Student: The target is UPF0349 protein BCE33L4669 from Bacillus cereus.

Target sequence: MIKPLIEFCVGNLASGSQAALEKLEKDPNLDVMEYGCLGYCGICFEGPFALVNGEVVQGSTVEELVNNVYEYLDENPMF

Starting binder: GPKEEEAIFKFLMKMAKKHGYSEEMKDFIRELKSHLKSKKNLSSKERRKIKRRLIKMDKRHKKIIESNPEFMAGMKLFMERALN

Folding the sequences together gives this model.
Amino acid sequence: MIKPLIEFCVGNLASGSQAALEKLEKDPNLDVMEYGCLGYCGICFEGPFALVNGEVVQGSTVEELVNNVYEYLDENPMF
Amino acid sequence: GPKEEEAIFKFLMKMAKKHGYSEEMKDFIRELKSHLKSKKNLSSKERRKIKRRLIKMDKRHKKIIESNPEFMAGMKLFMERALN
Repeated sequence: MIKPLIEFCVGNLASGSQAALEKLEKDPNLDVMEYGCLGYCGICFEGPFALVNGEVVQGSTVEELVNNVYEYLDENPMF
Repeated sequence: GPKEEEAIFKFLMKMAKKHGYSEEMKDFIRELKSHLKSKKNLSSKERRKIKRRLIKMDKRHKKIIESNPEFMAGMKLFMERALN
């Protein structure tokens, strides 16, 4: 199985998504990474978001973002 | 090991030639082999950056990969070795 790649924008982390990164980093089946800028400036300050295998996943809260990441992965397996 | 990985590479390239797949698909297979050989010399940050690009290439070629079950199985195995 290929570990899913979860990417966070540093600006979004500073704006409130840090706790989501910390929760997801605890999961050994995920490959979690932060980048300086992911090119999503339009949504970077609208609320927590991450890229899941390159696709934008958002939440209104940290908890909702984490849940939406797992839901996306269940619905969109890489193979 | 390295002999098994070379056999998978040769199989994938043979299939790509047999079915007339694009040079972009063949370049994707070559990049997977290159990463597989070099990843132990890369930092975690560098490996994840390359992983992001290779995942994007897989999505771009998804329909072609899925069109042939043997090719799909070989690609899945090769990607698992290269990206993990």

Tutor: All structures and binding changes here are computed predictions, unconfirmed by measurement.

Student: What does R52H/I55Q/K76R do to the binder?

Tutor: Predicted affinity falls sharply. In the parent sequence, R52 on helix 3 forms a salt bridge with target E7 and a hydrogen bond with target Y35. Binder I55 rests against target N53 and M78, and K76, on helix 4, against target F79. The mutant cannot be placed reliably, and no single replacement can be blamed.

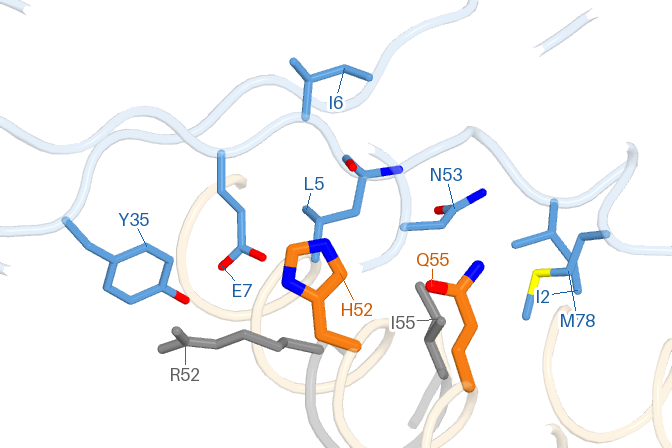
R52H/I55Q overlaid on the parent pose, with old side chains gray, new ones orange and target residues, including E7, Y35 and N53, blue. In every panel, a dashed line is a polar contact in that particular model; only those that persist from model to model count as bonds in the text.

Student: What about E66L, on helix 3?

Tutor: Predicted affinity rises, and E66L joins the parent sequence. Neither glutamate nor leucine touches the target consistently, so the contacts leave the gain unexplained.

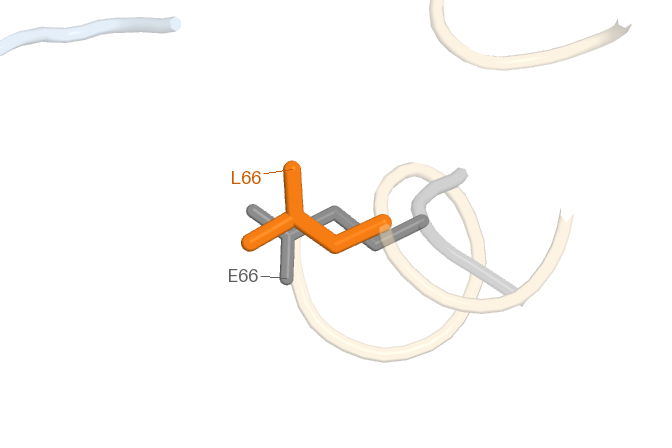
E66L, with no target residue close enough to draw.

Student: And I55L/D58S/K62E?

Tutor: This mutant scores below the parent sequence. Leucine keeps contact with target N53 but loses M78, serine only grazes target F79, and glutamate cannot donate lysine's hydrogen bond to the target M78 backbone. Binder K59 also loses its bonds to target N53 and E55, so weaker polar anchoring of helix 3 may contribute.

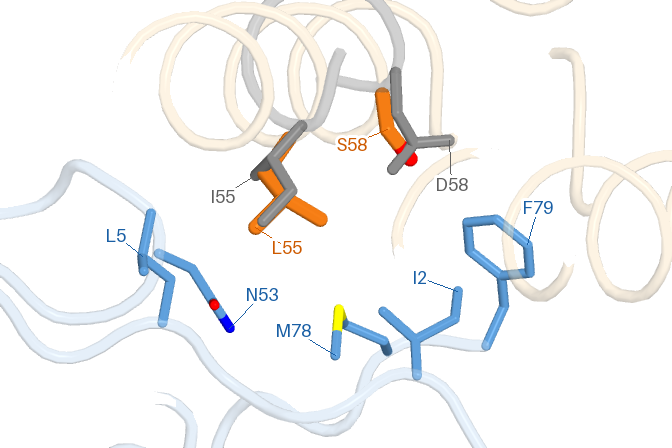
I55L/D58S near target N53, M78 and F79.

Student: How does M72W/K76F/E80M fare?

Tutor: Predicted affinity decreases greatly. On helix 4, M72 and K76 originally lie against target F79, while E80 meets target M1 and I2. The new rings might crowd F79, but no dependable pose emerges to show it.

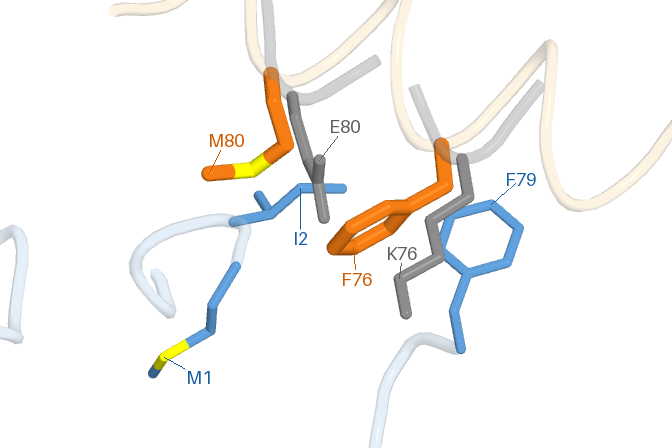
K76F/E80M overlaid on the parent pose, near target M1, I2 and F79.

Student: What happens with I55W alone?

Tutor: It scores far below the parent sequence. Isoleucine fits against target N53 and M78, whereas the mutant has no convincing bound arrangement. Tryptophan is probably too bulky for that space.

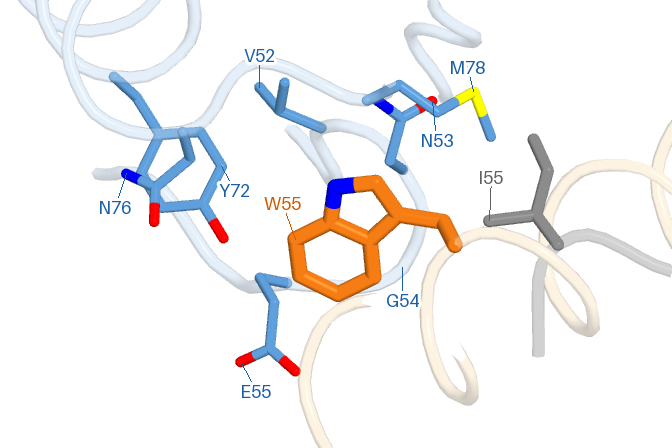
I55W among target N53, G54, E55 and M78.

Student: And D58F, a turn along the helix?

Tutor: Predicted affinity increases, and D58F is carried forward. Aspartate hardly reaches target M78 and F79, but phenylalanine packs against both, and these nonpolar side chains plausibly prefer a ring to a charge. Binder K62 gains a hydrogen bond to the target P77 backbone, and binder L66 now meets target F79.

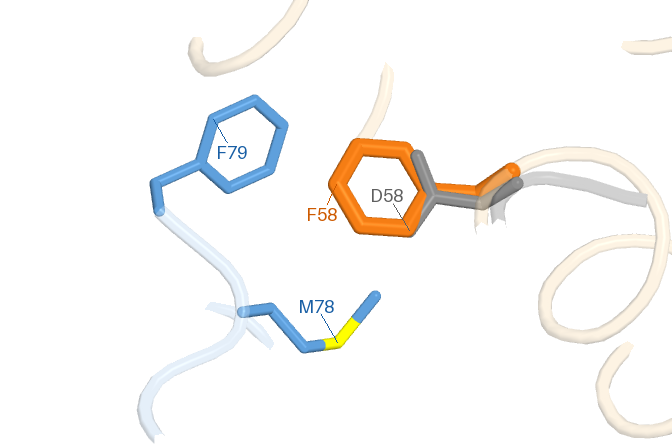
D58F beside target M78 and F79.

Student: Does G1S matter?

Tutor: Predicted affinity is essentially unchanged, so glycine stays. Neither residue at the binder's N-terminus has lasting contact with the target.

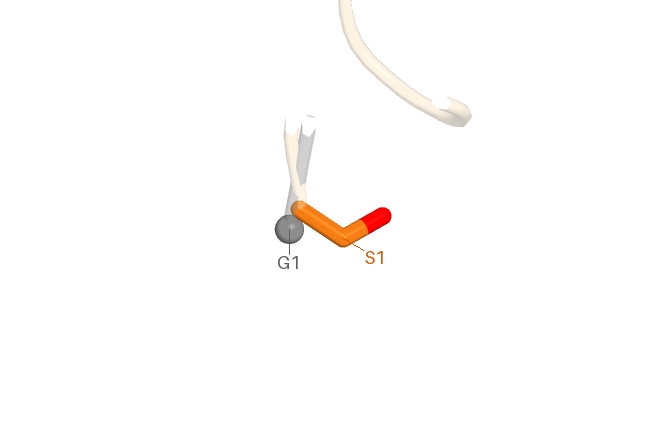
G1S, with no target residue within drawing range.

Student: What comes of F58H/L66R/M72K?

Tutor: Predicted affinity falls. All three original side chains lie against target F79. Histidine and lysine retain that contact, and the three replacements hydrogen-bond to the target backbone at M78, P77 and F79, respectively. Elsewhere, binder R52 loses packing with target Y35, and binder N84 its bond to target K3. The added hydrogen bonds apparently do not make up for a less hydrophobic patch.

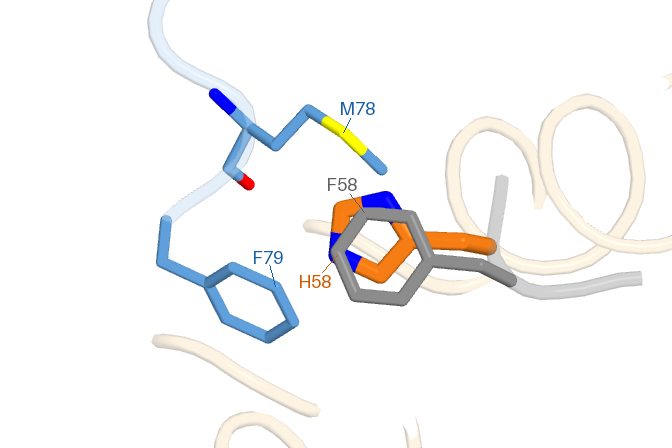
F58H beside target M78 and F79.

Student: What about reversing a charge with E80K?

Tutor: The mutant scores about level with the parent sequence, which keeps E80. Glutamate packs against target M1 and I2 and hydrogen-bonds to the M1 backbone, while lysine merely brushes them. Those contacts may be dispensable, or offset by a hydrogen bond gained between binder R52 and target Y35.

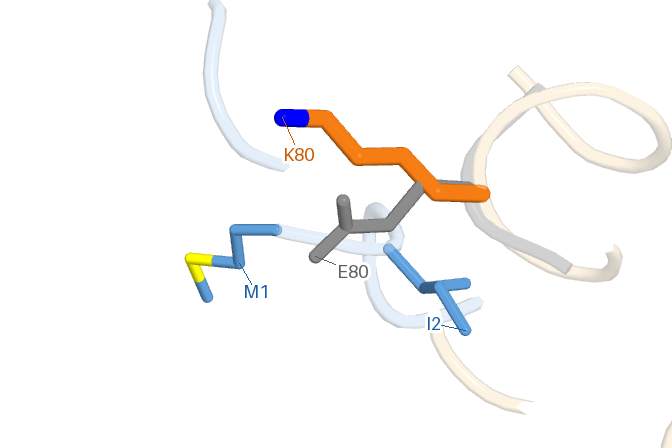
E80K near target M1 and I2.

Student: And L66R by itself?

Tutor: Predicted affinity decreases. Arginine trades leucine's packing against target F79 for a hydrogen bond to its backbone, and binder M72 loses contact with F79 too. This suggests that nonpolar cover is worth more here than a polar bond.

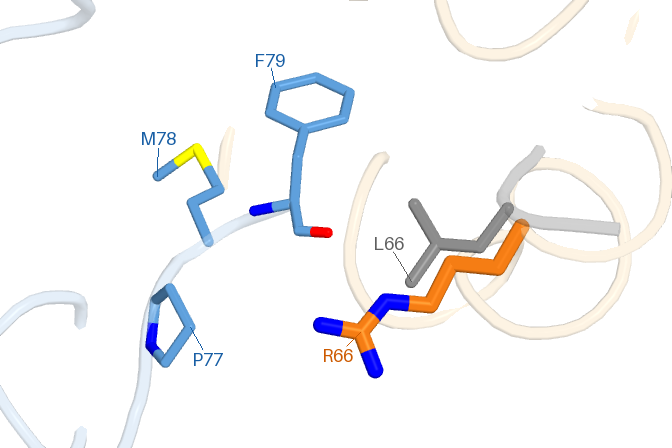
L66R near target P77, M78 and F79.

Student: How does R48N/R52Y/E80L compare?

Tutor: It scores far below the parent sequence. Binder R48 and R52 form salt bridges with D31 and E7 on the target's strands. Their neutral replacements still touch target L5 but lose both bridges, while leucine keeps the packing against target M1 and I2 without the hydrogen bond. Lost charge pairing is a likely cause, though no replacement is isolated.

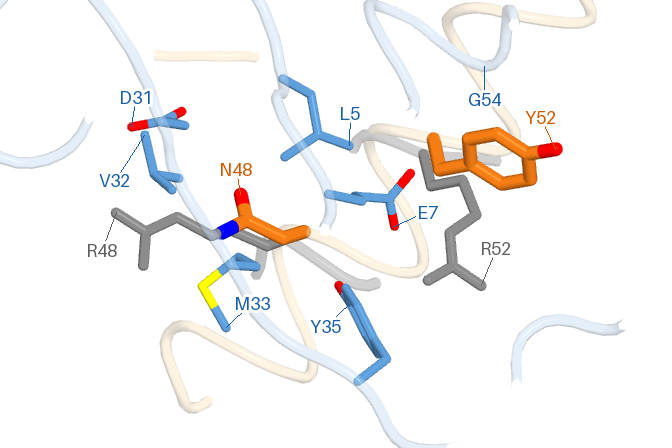
R48N/R52Y facing target L5, E7, D31 and M33.

Student: What does M75I do on helix 4?

Tutor: Predicted affinity falls. Methionine reaches target F79, but the shorter, branched isoleucine makes no consistent contact. Binder M79, E80 and L83 also lose interactions with target F79, M1 and I2, respectively, hinting that the helix sits less snugly.

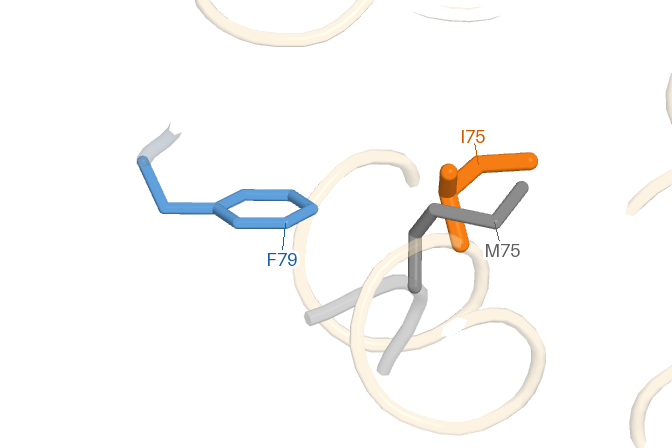
M75I near target F79.

Student: And E23Q/R48K/K76E?

Tutor: Predicted affinity rises, and all three replacements enter the parent sequence. Lysine lacks arginine's salt bridge with target D31, but keeps the packing and adds contact with target V32, including a backbone hydrogen bond. Binder position 23, on helix 2, stays out of contact, and position 76 still touches target F79. Binder R52 gains a hydrogen bond to target Y35, and binder I55 reaches target L5. The credit cannot be assigned to one replacement.

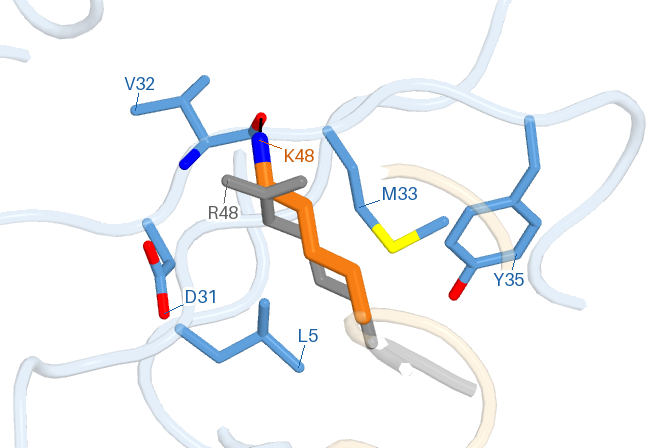
R48K beside target L5, D31, V32 and M33.

Student: What follows from K48T?

Tutor: A large decrease in predicted affinity. Threonine still touches target L5 and M33 but loses D31 and V32, including the backbone bond. The position seems to need the reach, and perhaps the charge, of lysine or arginine.

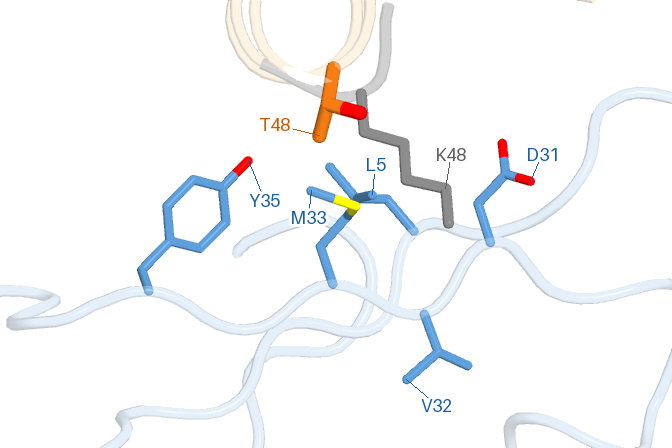
K48T beside target L5, D31, V32 and M33.

Student: How about K49A/I50R/E76M?

Tutor: Predicted affinity falls steeply, and the contacts say little about why. Before and after, binder position 49 only skims the target, 50 makes no stable contact, and 76 touches target F79. Binder E80 loses target I2, while binder K62 gains a bond to target M78. Arginine at 50 might disturb the binder's own fold, but that is conjecture.

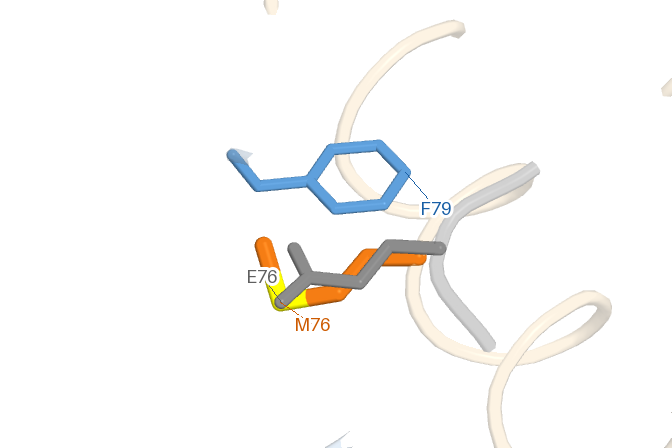
E76M beside target F79.

Student: And R52L?

Tutor: The mutant scores far below the parent sequence. Leucine preserves contact with target L5 but supplies neither the salt bridge to E7 nor the hydrogen bond to Y35. Arginine's charged tip appears to matter greatly.

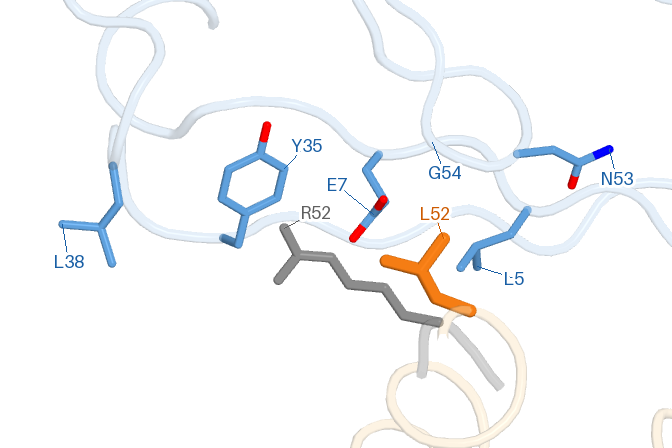
R52L facing target L5, E7 and Y35.

Student: What about the longer side chain of R52M?

Tutor: Predicted affinity again decreases sharply. No trustworthy pose is found, but methionine is uncharged, so it presumably cannot replace arginine's bonds to target E7 and Y35.

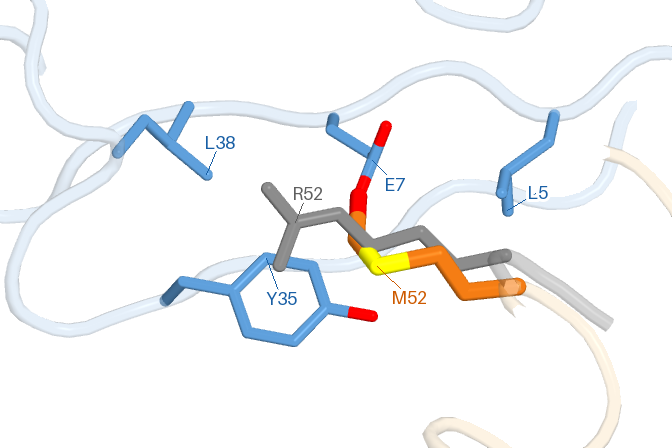
R52M with target L5, E7, Y35 and L38.

Student: And R52K/E76D/L83F?

Tutor: Predicted affinity falls a long way. Lysine keeps the salt bridge with target E7 but loses Y35 entirely. Aspartate still touches target F79 and phenylalanine target I2, yet binder E80 and N84 lose contacts at the target's N-terminus. Charge alone may be insufficient at 52, though the other replacements could share the blame.

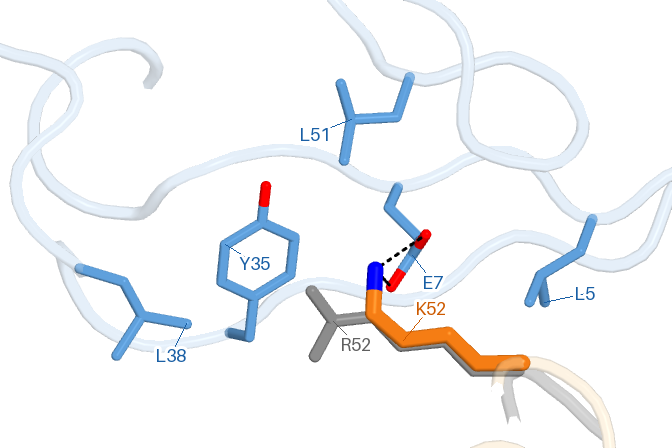
R52K facing target L5, E7 and Y35.

Student: Which design is best overall?

Tutor: The one carrying E23Q/R48K/D58F/E66L/K76E, whose predicted affinity is far above the starting binder's, with a confidently modelled interface.

Final binder: GPKEEEAIFKFLMKMAKKHGYSQEMKDFIRELKSHLKSKKNLSSKERKKIKRRLIKMFKRHKKIILSNPEFMAGMELFMERALN

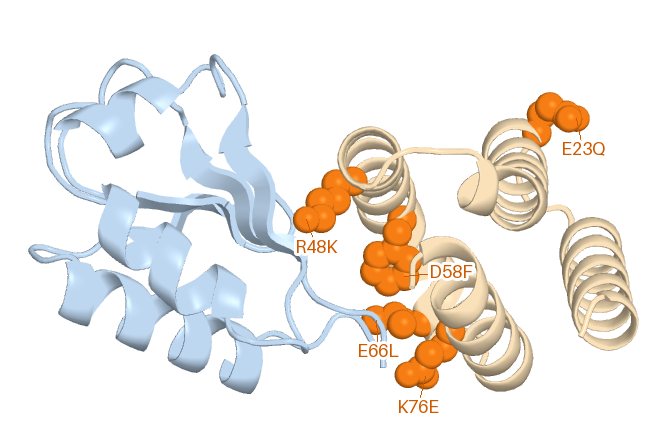
The final complex, with the target pale blue, the binder pale orange and side chains that differ from the start as orange spheres.

Student: What does this target want from a binder?

Tutor: The predictions favor long, positive side chains facing the target's strands: arginine at 52 for target E7 and Y35, and lysine or arginine at 48 near target D31 and V32. Binder K51 and K59 add salt bridges to target D31 and E55, and isoleucine suits position 55.

Around target M78 and F79, they favor nonpolar cover from binder F58, L66 and M75, alongside M72 and M79. Binder L83 and N84 meet the target's N-terminus, where position 80 tolerates either charge.

They disfavor uncharged residues at 52, short ones at 48, tryptophan at 55, isoleucine at 75, and trading hydrophobic packing around target F79 for backbone hydrogen bonds.